# Fitting a nanobody to a liver fluke PB1 protein

The target is a PB1 domain-containing protein from the Opisthorchiidae, a family of liver flukes, and the sequence used here may be just one domain of it.

Target: MPVVKIHLKLPEPKKPEVCRWTPNKPLNDLTIKDIHNRCEKMDDGTYDNYSIRWNDGTDMCLITNNDQLREAIRLQRAKIKDTEEEFSFYVEAHPPVKSAGGRPAARPR

Starting nanobody, 121 residues: QVQLQESGGGLVQAGGSLRLSCAASGTTISSYKMGWYRQAPGKEREFVAAIGLFGSTLYADSVKGRFTISRDNAKNTVYLQMNSLKPEDTAVYYCAVIRRGFRSKDSYGYWGQGTQVTVSS

The predicted pose of the binder on its target:
């Protein structure tokens, strides 16, 4: 059963986090939103912008859409024929760029 | 500016159900993580439930299995379905935009005015 390993880099001073995750769907059906939701659980909802990359052996290739995600999975799968490897993604969390707006409520004690 | 208006609170017998609504204006909630918090008299505000940008959910242990958070981005509204209510659930319930973390007591964002839920034994 394939396992996805998420390497989550958090804004300093937080240390990177790594987790293993077995999606409850086939890997060919995995989406960028699924990776986002997993990262959101890893950082307790602290961040909402993530950059996703995978290592093709030479370069850290950006994944910005589901077609690129499926290609990353296809290419990683082709390489693990002789050994069992995990499917790895390298994710960087970014500080939020937008504000909630509106009038803040008084903080109760 | 964002404004949040909670509704659906009231008096209910233990074991009963209520559905809270949080209507947002001044922004679209699809861009934000949203949550429900509650505060009983003399206590600190506590986390109840949260919903992420793409539908991931989280619940406080005390409500897990009984409460369900949902969102309707087309109606710009967040819901909290509360089943099997207990007297311990009595509190003012607040809807909020989440900025810091789902379970942080200091999830500073914009809060509504709250809606009272009272559960009688």
């Amino acid at each position: 059963m394939p396992v996805v390993k998420i390497h989550l880099k958090l804004p300093e001073p937080k240390k990177p986090e790594v987790c293993r995750w077995t999606p409850n769907k086939p890997l060919n059906d995995l989406t960028i939103k699924d990776i986002h939701n997993r990262c959101e659980k890893m950082d307790d909802g602290t961040y909402d912008n993530y950059s996703i990359r995978w290592n093709d052996g030479t370069d850290m290739c950006l994944i910005t859409n589901n077609d690129q995600l499926r290609e990353a999975i296809r290419l990683q799968r082709a390489k693990i024929k002789d050994t069992e490897e995990e499917f790895s993604f390298y994710v960087e969390a970014h500080p939020p760029v937008k504000s909630a707006g509106g009038r803040p409520a008084a903080r109760p004690r | 500016q964002v404004q949040l208006q909670e509704s659906g609170g009231g008096l209910v017998q233990a074991g009963g159900s209520l559905r809270l609504s949080c209507a947002a204006s001044g922004t679209t909630i699809s861009s934000y993580k949203m949550g429900w918090y509650r505060q009983a008299p003399g206590k600190e505000r506590e986390f109840v439930a949260a919903i992420g940008l793409f539908g991931s959910t989280l619940y406080a242990d005390s409500v897990k299995g009984r409460f369900t958070i949902s969102r309707d981005n087309a109606k710009n509204t967040v819901y909290l379905q509360m089943n099997s209510l207990k007297p311990e659930d009595t509190a003012v319930y607040y809807c909020a935009v989440i900025r810091r973390g789902f379970r942080s007591k200091d999830s500073y964002g914009y809060w509504g005015q709250g809606t009272q839920v009272t559960v009688s034994s």

The site includes a helical stretch of the target, carrying Lys33, His36, Asn37, Glu40 and Lys41, and the loop that follows, from Asp44 to Asp48. Residues are numbered sequentially along each chain, with no antibody numbering scheme.

Every structure and binding effect here is computed, and none is measured. In each round a script makes one or more swaps in the best design so far, and they carry forward only if predicted binding improves.

## CDR1, CDR2 and the target helix

Round 1 combines Y32L, F54D and G109E, and scoring them suggests poorer binding to the target. In the starting design, the binder's Tyr32 rests on the target's Ser99, and its Gly109 grazes the target's Pro104. Its Phe54 lies against the target's Lys33 and His36, with a backbone hydrogen bond to Asn37. The variant has no reliable placement, so there are no new contacts to inspect. Losing two aromatic rings and adding two acids could hurt in several ways.

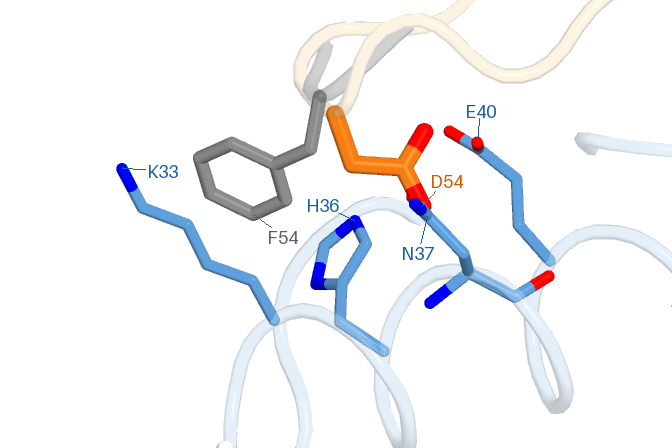
F54D on the earlier design's pose, with the old side chain gray, the new one orange, and target Lys33, His36, Asn37 and Glu40 blue. Throughout, dashed lines are the polar contacts of just the one model drawn; the discussion ignores those that don't recur across predictions.

Under F54G, in round 2, the interface is predicted to become weaker. Glycine can still make a backbone hydrogen bond, but it has nothing to lay against the target's Lys33 and His36, and no convincing complex emerges. This suggests that the ring itself matters.

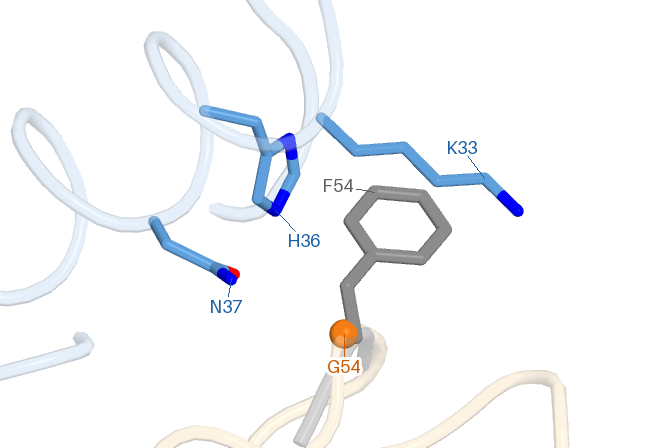
F54G laid onto the earlier pose, near target Lys33, His36 and Asn37.

Round 3 sets K33F against the best design so far, and the prediction is weaker binding. The binder's own Lys33 touches the target's Gly45 and hydrogen bonds to its backbone. A phenylalanine side chain cannot donate that bond and brings no positive charge to this acidic loop, which may be why the pose becomes uncertain.

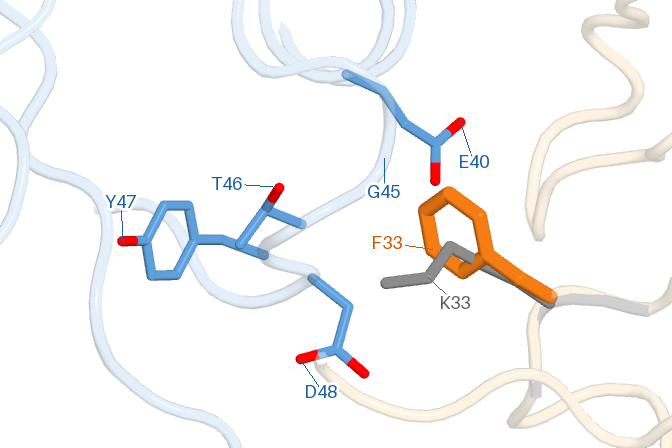
K33F overlaid on the earlier pose, with target Glu40 and Gly45 through Asp48.

Given Y32L, F54L and S56R in round 4, predicted binding drops. The binder again gives up the rings that meet the target's Ser99, Lys33 and His36, while a long arginine replaces the serine lying against the target's Asn37. The complex cannot be modelled with confidence, and any of the three swaps could be responsible.

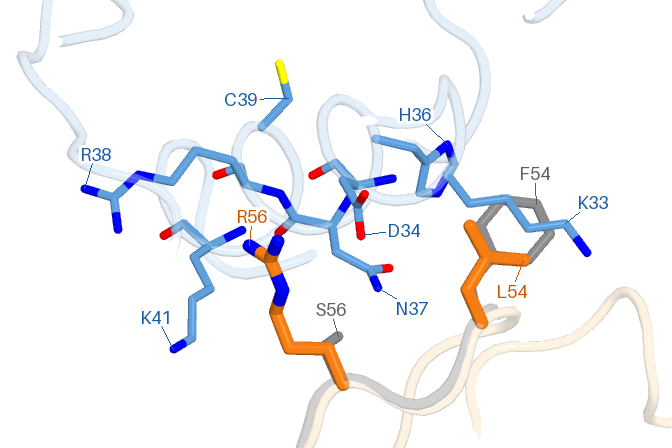
S56R and F54L on the earlier pose, among target residues including Lys33, His36, Asn37 and Lys41.

Scoring S56G in round 5 suggests better binding. Where the binder's serine leaned on the target's Asn37, the glycine hydrogen bonds to it through the backbone. The pose shifts, and further backbone hydrogen bonds form from the binder's Leu53 to the target's Glu40, and from its Phe102 and Arg103 to the target's Asp44. Removing the side chain seems to let the binder settle closer. S56G is kept in the best design so far.

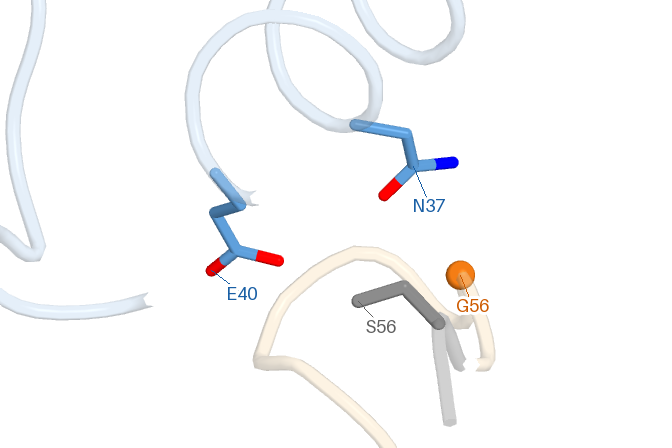
S56G beside target Asn37 and Glu40.

## The binder's Gly101 and Gly52

Under G101N, in round 6, the modelled interface becomes much weaker. The binder's Gly101, in CDR3, only brushes the target's Asp44, Gly45 and Thr46. Asparagine could in principle hydrogen bond there, yet the variant finds no dependable pose. A light contact may mean that there is no room for more.

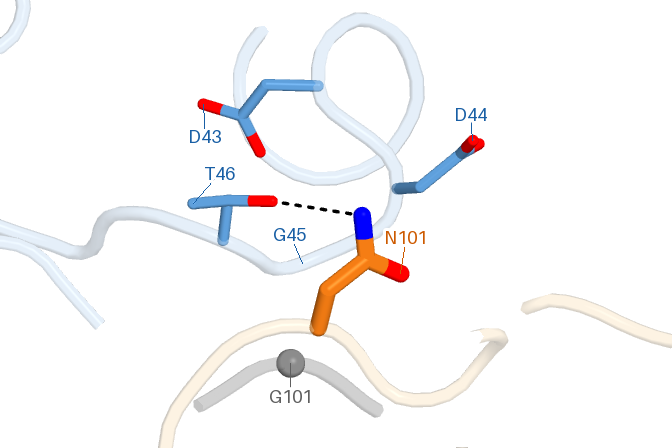
G101N next to target Asp43 through Thr46.

Round 7 compares G52E with the best design so far, and it comes out far weaker in the prediction. The binder's Gly52 just reaches the target's Glu40. Glutamate would put both bulk and a like charge beside that acid, and the model no longer places the binder with any certainty.

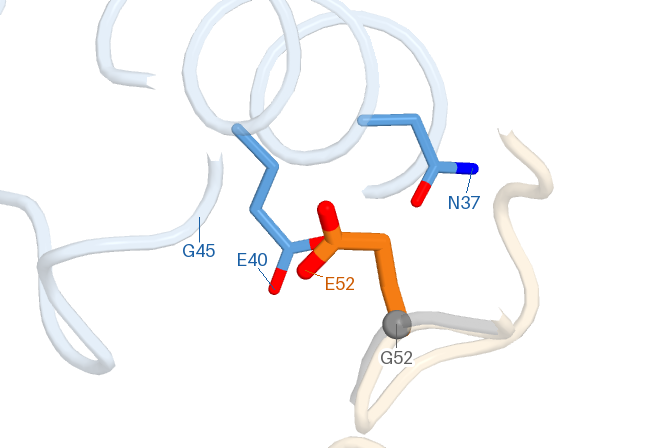
G52E laid onto the earlier pose, near target Asn37, Glu40 and Gly45.

Given G101T in round 8, expected binding falls sharply. Threonine branches right beside the backbone, so it needs space where glycine skims the target's loop, and it allows fewer backbone angles. Either could explain why no trustworthy pose remains.

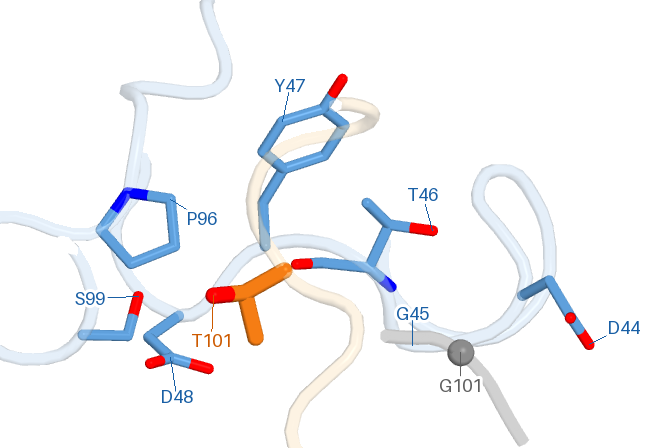
G101T on the earlier pose, with target Asp44 through Asp48, Pro96 and Ser99.

Scoring G52S in round 9 suggests much poorer binding. Serine is small and neutral, and might have offered a hydrogen bond to the target's Glu40, but it too leaves the placement unresolved. Charge repulsion therefore cannot be the whole story at binder position 52. Tight space or a need for glycine's flexibility would fit both swaps.

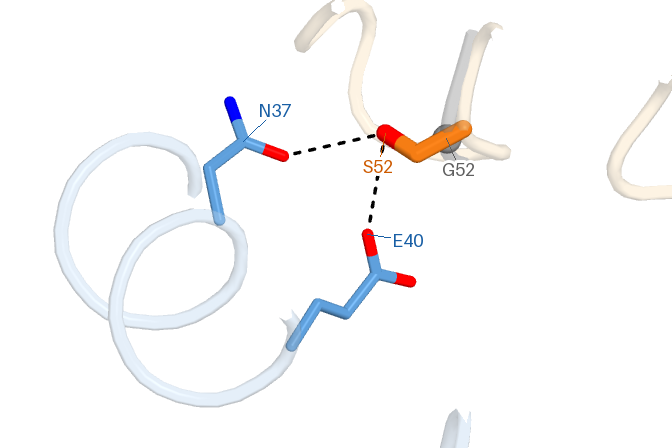
G52S beside target Asn37 and Glu40.

## CDR2 and CDR3 along the helix and loop

Under F54T, G101H and F102R, in round 10, the interface is expected to become far weaker. The binder's Phe54 by now covers the target's Glu40 as well as Lys33 and His36, and its Phe102 lies on the target's Asp44 and Gly45. Both rings go, and the glycine next to the target's loop gains a side chain. With no credible pose, the three effects cannot be separated.

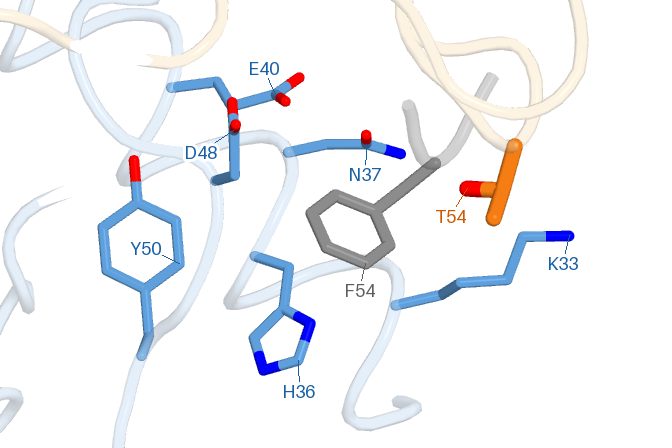
F54T overlaid on the earlier pose, among target residues including Lys33, His36, Asn37 and Glu40.

Round 11 puts L53E against the best design so far: much weaker, by prediction. The binder's Leu53 sits against the target's Asp48 while its backbone bonds to Glu40. Glutamate would bring a negative charge close to both acids, a plausible reason why the binder loses its defined position.

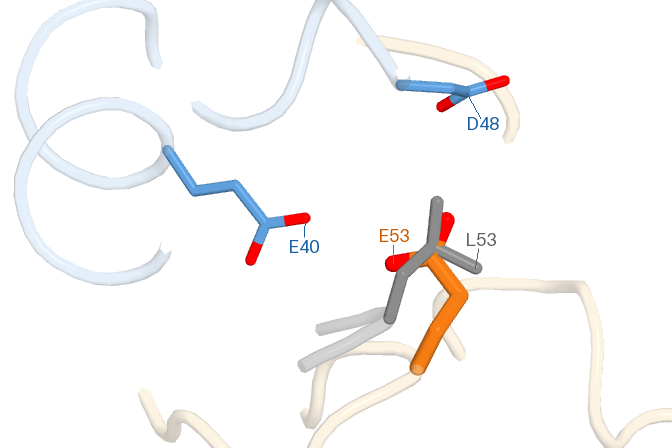
L53E on the earlier pose, with target Glu40 and Asp48.

Given G101Q in round 12, computed binding drops steeply. Glutamine is longer and more flexible than asparagine or threonine, but the extra reach yields no reliable fit against the target's Asp44 to Thr46. The trouble probably begins close to the binder's backbone.

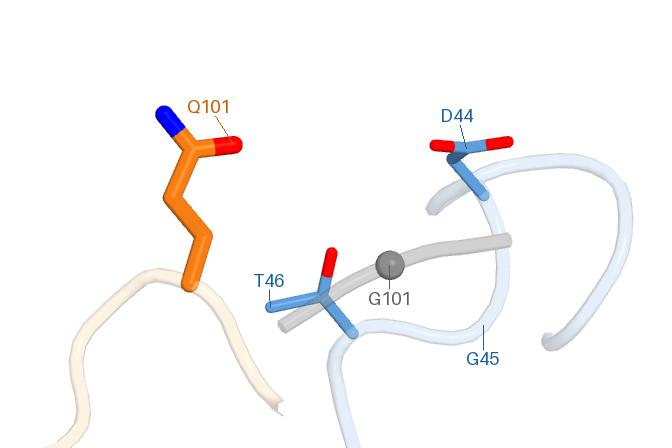
G101Q laid onto the earlier pose, beside target Asp44, Gly45 and Thr46.

Scoring G52A, F54W and T57I in round 13 suggests far poorer binding. Tryptophan keeps an aromatic ring facing the target's helix, though a larger one, and isoleucine replaces a threonine that grazes the target's Lys41. No firm pose results. Since binder position 52 has already rejected serine, the alanine could be enough to explain this, and tryptophan gets no fair test.

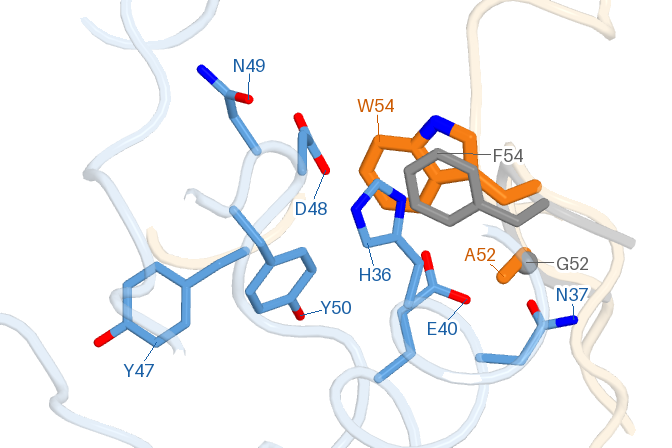
F54W and G52A on the earlier pose, with target His36, Asn37, Glu40 and Tyr47 through Tyr50.

Under G55S, R103I and S104A, in round 14, the predicted interface becomes much weaker. The binder's Gly55 and Ser104 make only glancing contact with the target's Asn37 and Asp44, respectively, whereas its Arg103 lies against Asp44 and forms a salt bridge with it. Isoleucine cannot pair with that charge. This makes R103I a natural suspect for the uncertain pose, although it is never tried alone.

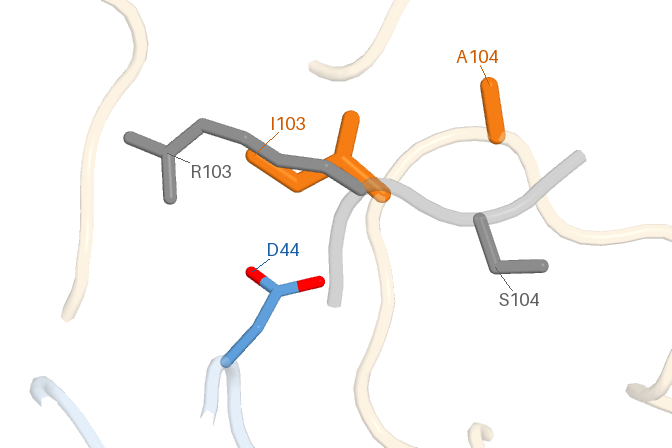
R103I and S104A overlaid on the earlier pose, next to target Asp44.

Round 15 weighs G101Y against the best design so far, and the model finds it far weaker. A large ring replaces the glycine's faint contact with the target's loop, and again no stable placement is found. Side chains of quite different sizes and shapes have now fared alike, which points to a need for glycine itself.

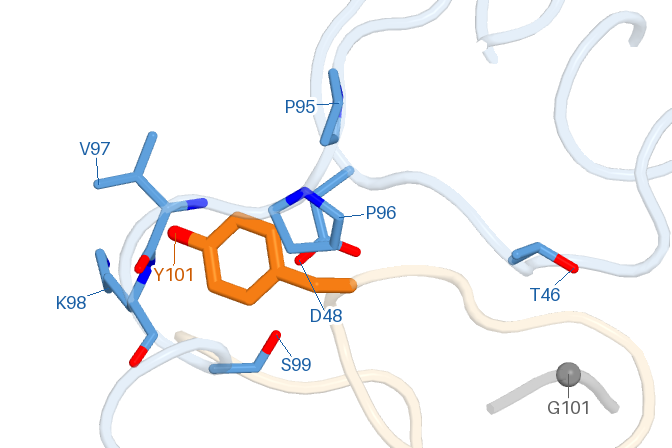
G101Y on the earlier pose, near target Thr46, Asp48 and Pro95 through Ser99.

Given F102N in round 16, predicted binding falls a long way. The binder's Phe102 hydrogen bonds to the target's Asp44 through its backbone and lies across Asp44 and Gly45. Asparagine retains those backbone groups, yet the pose becomes doubtful. The broad ring probably covers the loop in a way that a small polar side chain cannot.

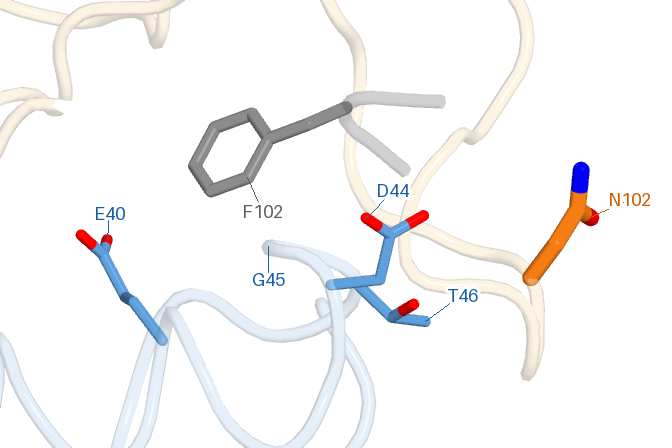
F102N laid onto the earlier pose, with target Glu40, Asp44, Gly45 and Thr46.

Scoring F54R in round 17 suggests much poorer binding. Arginine might pair with the target's Glu40, but it would also face the positive Lys33 on the same helix, and no well-defined complex appears. Taken with F54G, this suggests that the patch wants phenylalanine's flat, nonpolar surface, which neither glycine nor a long charged chain supplies.

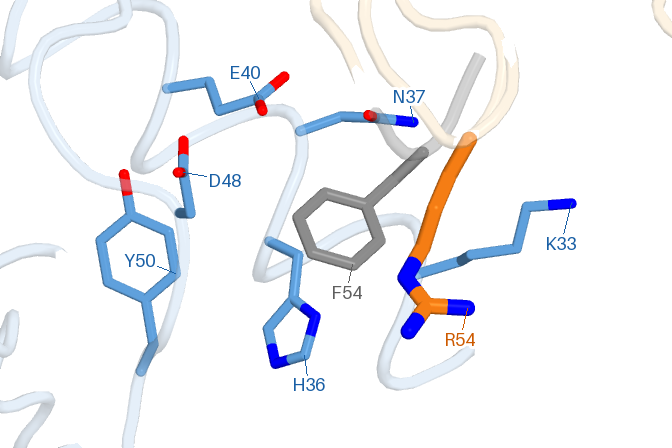
F54R on the earlier pose, among target residues including Lys33, His36, Asn37 and Glu40.

## The flanks of CDR3

Under I98V, in round 18, the interface is predicted to become far stronger. Neither the old isoleucine nor the new valine makes lasting contact with the target. Elsewhere, the binder's Leu58 comes to rest on the target's Lys41, but the contacts hardly explain so large a gain. Trimming one methyl group at the base of CDR3 may change how that loop sits. I98V joins S56G in the best design so far.

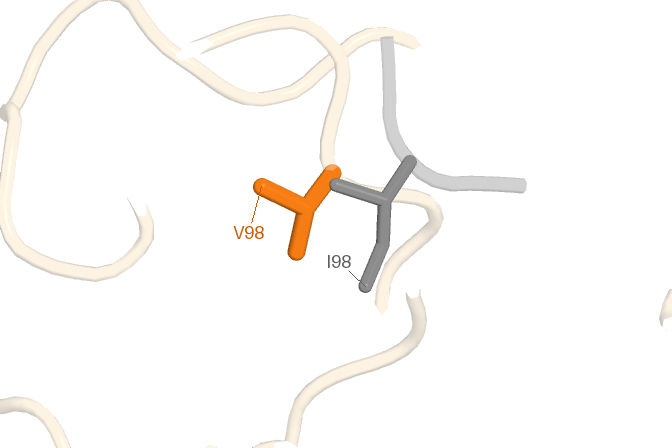
I98V, with no target residue close enough to be drawn.

Round 19 sets R99T, S107N and Y110N against the best design so far, and the prediction is stronger binding. Binder positions 99 and 107 have no persistent target contact before or after. The binder's Tyr110, which at the start hydrogen bonded to the backbone of the target's Gly101 and Gly102, by now only brushes the target's Arg103, and asparagine gives up even that. The pose shifts, and the binder's Leu58 leaves the target's Lys41. These contacts do not account for the gain, and no single swap can take the credit. All three are kept.

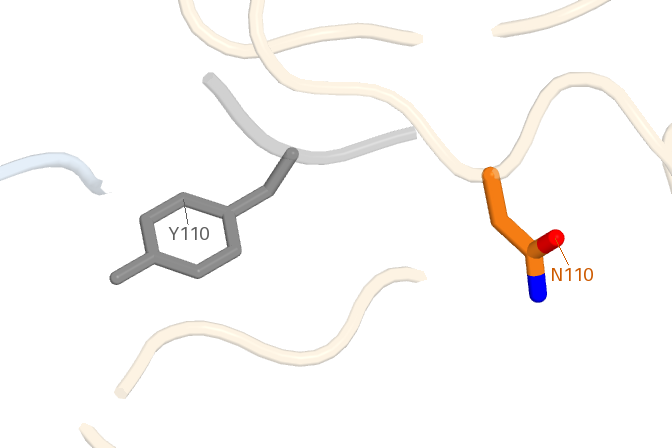
Y110N, with the old binder laid onto the new pose and no target residue near enough to be drawn.

## The whole interface

The best design overall carries S56G, I98V, R99T, S107N and Y110N. It is predicted to bind far better than the starting nanobody, and its interface is modelled with confidence.

Final nanobody: QVQLQESGGGLVQAGGSLRLSCAASGTTISSYKMGWYRQAPGKEREFVAAIGLFGGTLYADSVKGRFTISRDNAKNTVYLQMNSLKPEDTAVYYCAVVTRGFRSKDNYGNWGQGTQVTVSS

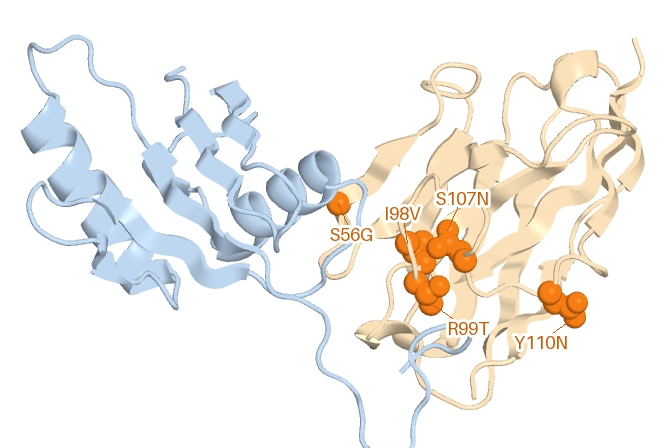
The final complex, with the target pale blue, the binder pale orange, and side chains that differ from the start as orange spheres.

## What this target wants

The predictions favor a binder that meets the target's acidic loop with positive charge. In the final model, the binder's Lys33 forms a salt bridge with the target's Asp48 and hydrogen bonds to the backbone of Gly45 and Tyr47. The binder's Arg103 pairs with the target's Asp44.

They also favor three nonpolar side chains on the binder. Phe54 lies on the target's Lys33 and His36, Phe102 covers the target's Glu40, Asp44 and Gly45, and Leu53 rests on the target's Asp48. The backbones of Leu53 and Phe102 add hydrogen bonds to Glu40 and Asp44, respectively.

Around these contacts, the models prefer glycine at binder positions 52, 56 and 101. They argue against adding side chains at 52 or 101, putting an acid at 53, or giving up Lys33 or either phenylalanine. The room for predicted improvement lies in a closer CDR2 fit and in the flanks of CDR3, where valine at 98 and the trio of Thr99, Asn107 and Asn110 are favored without any lasting contact with the target.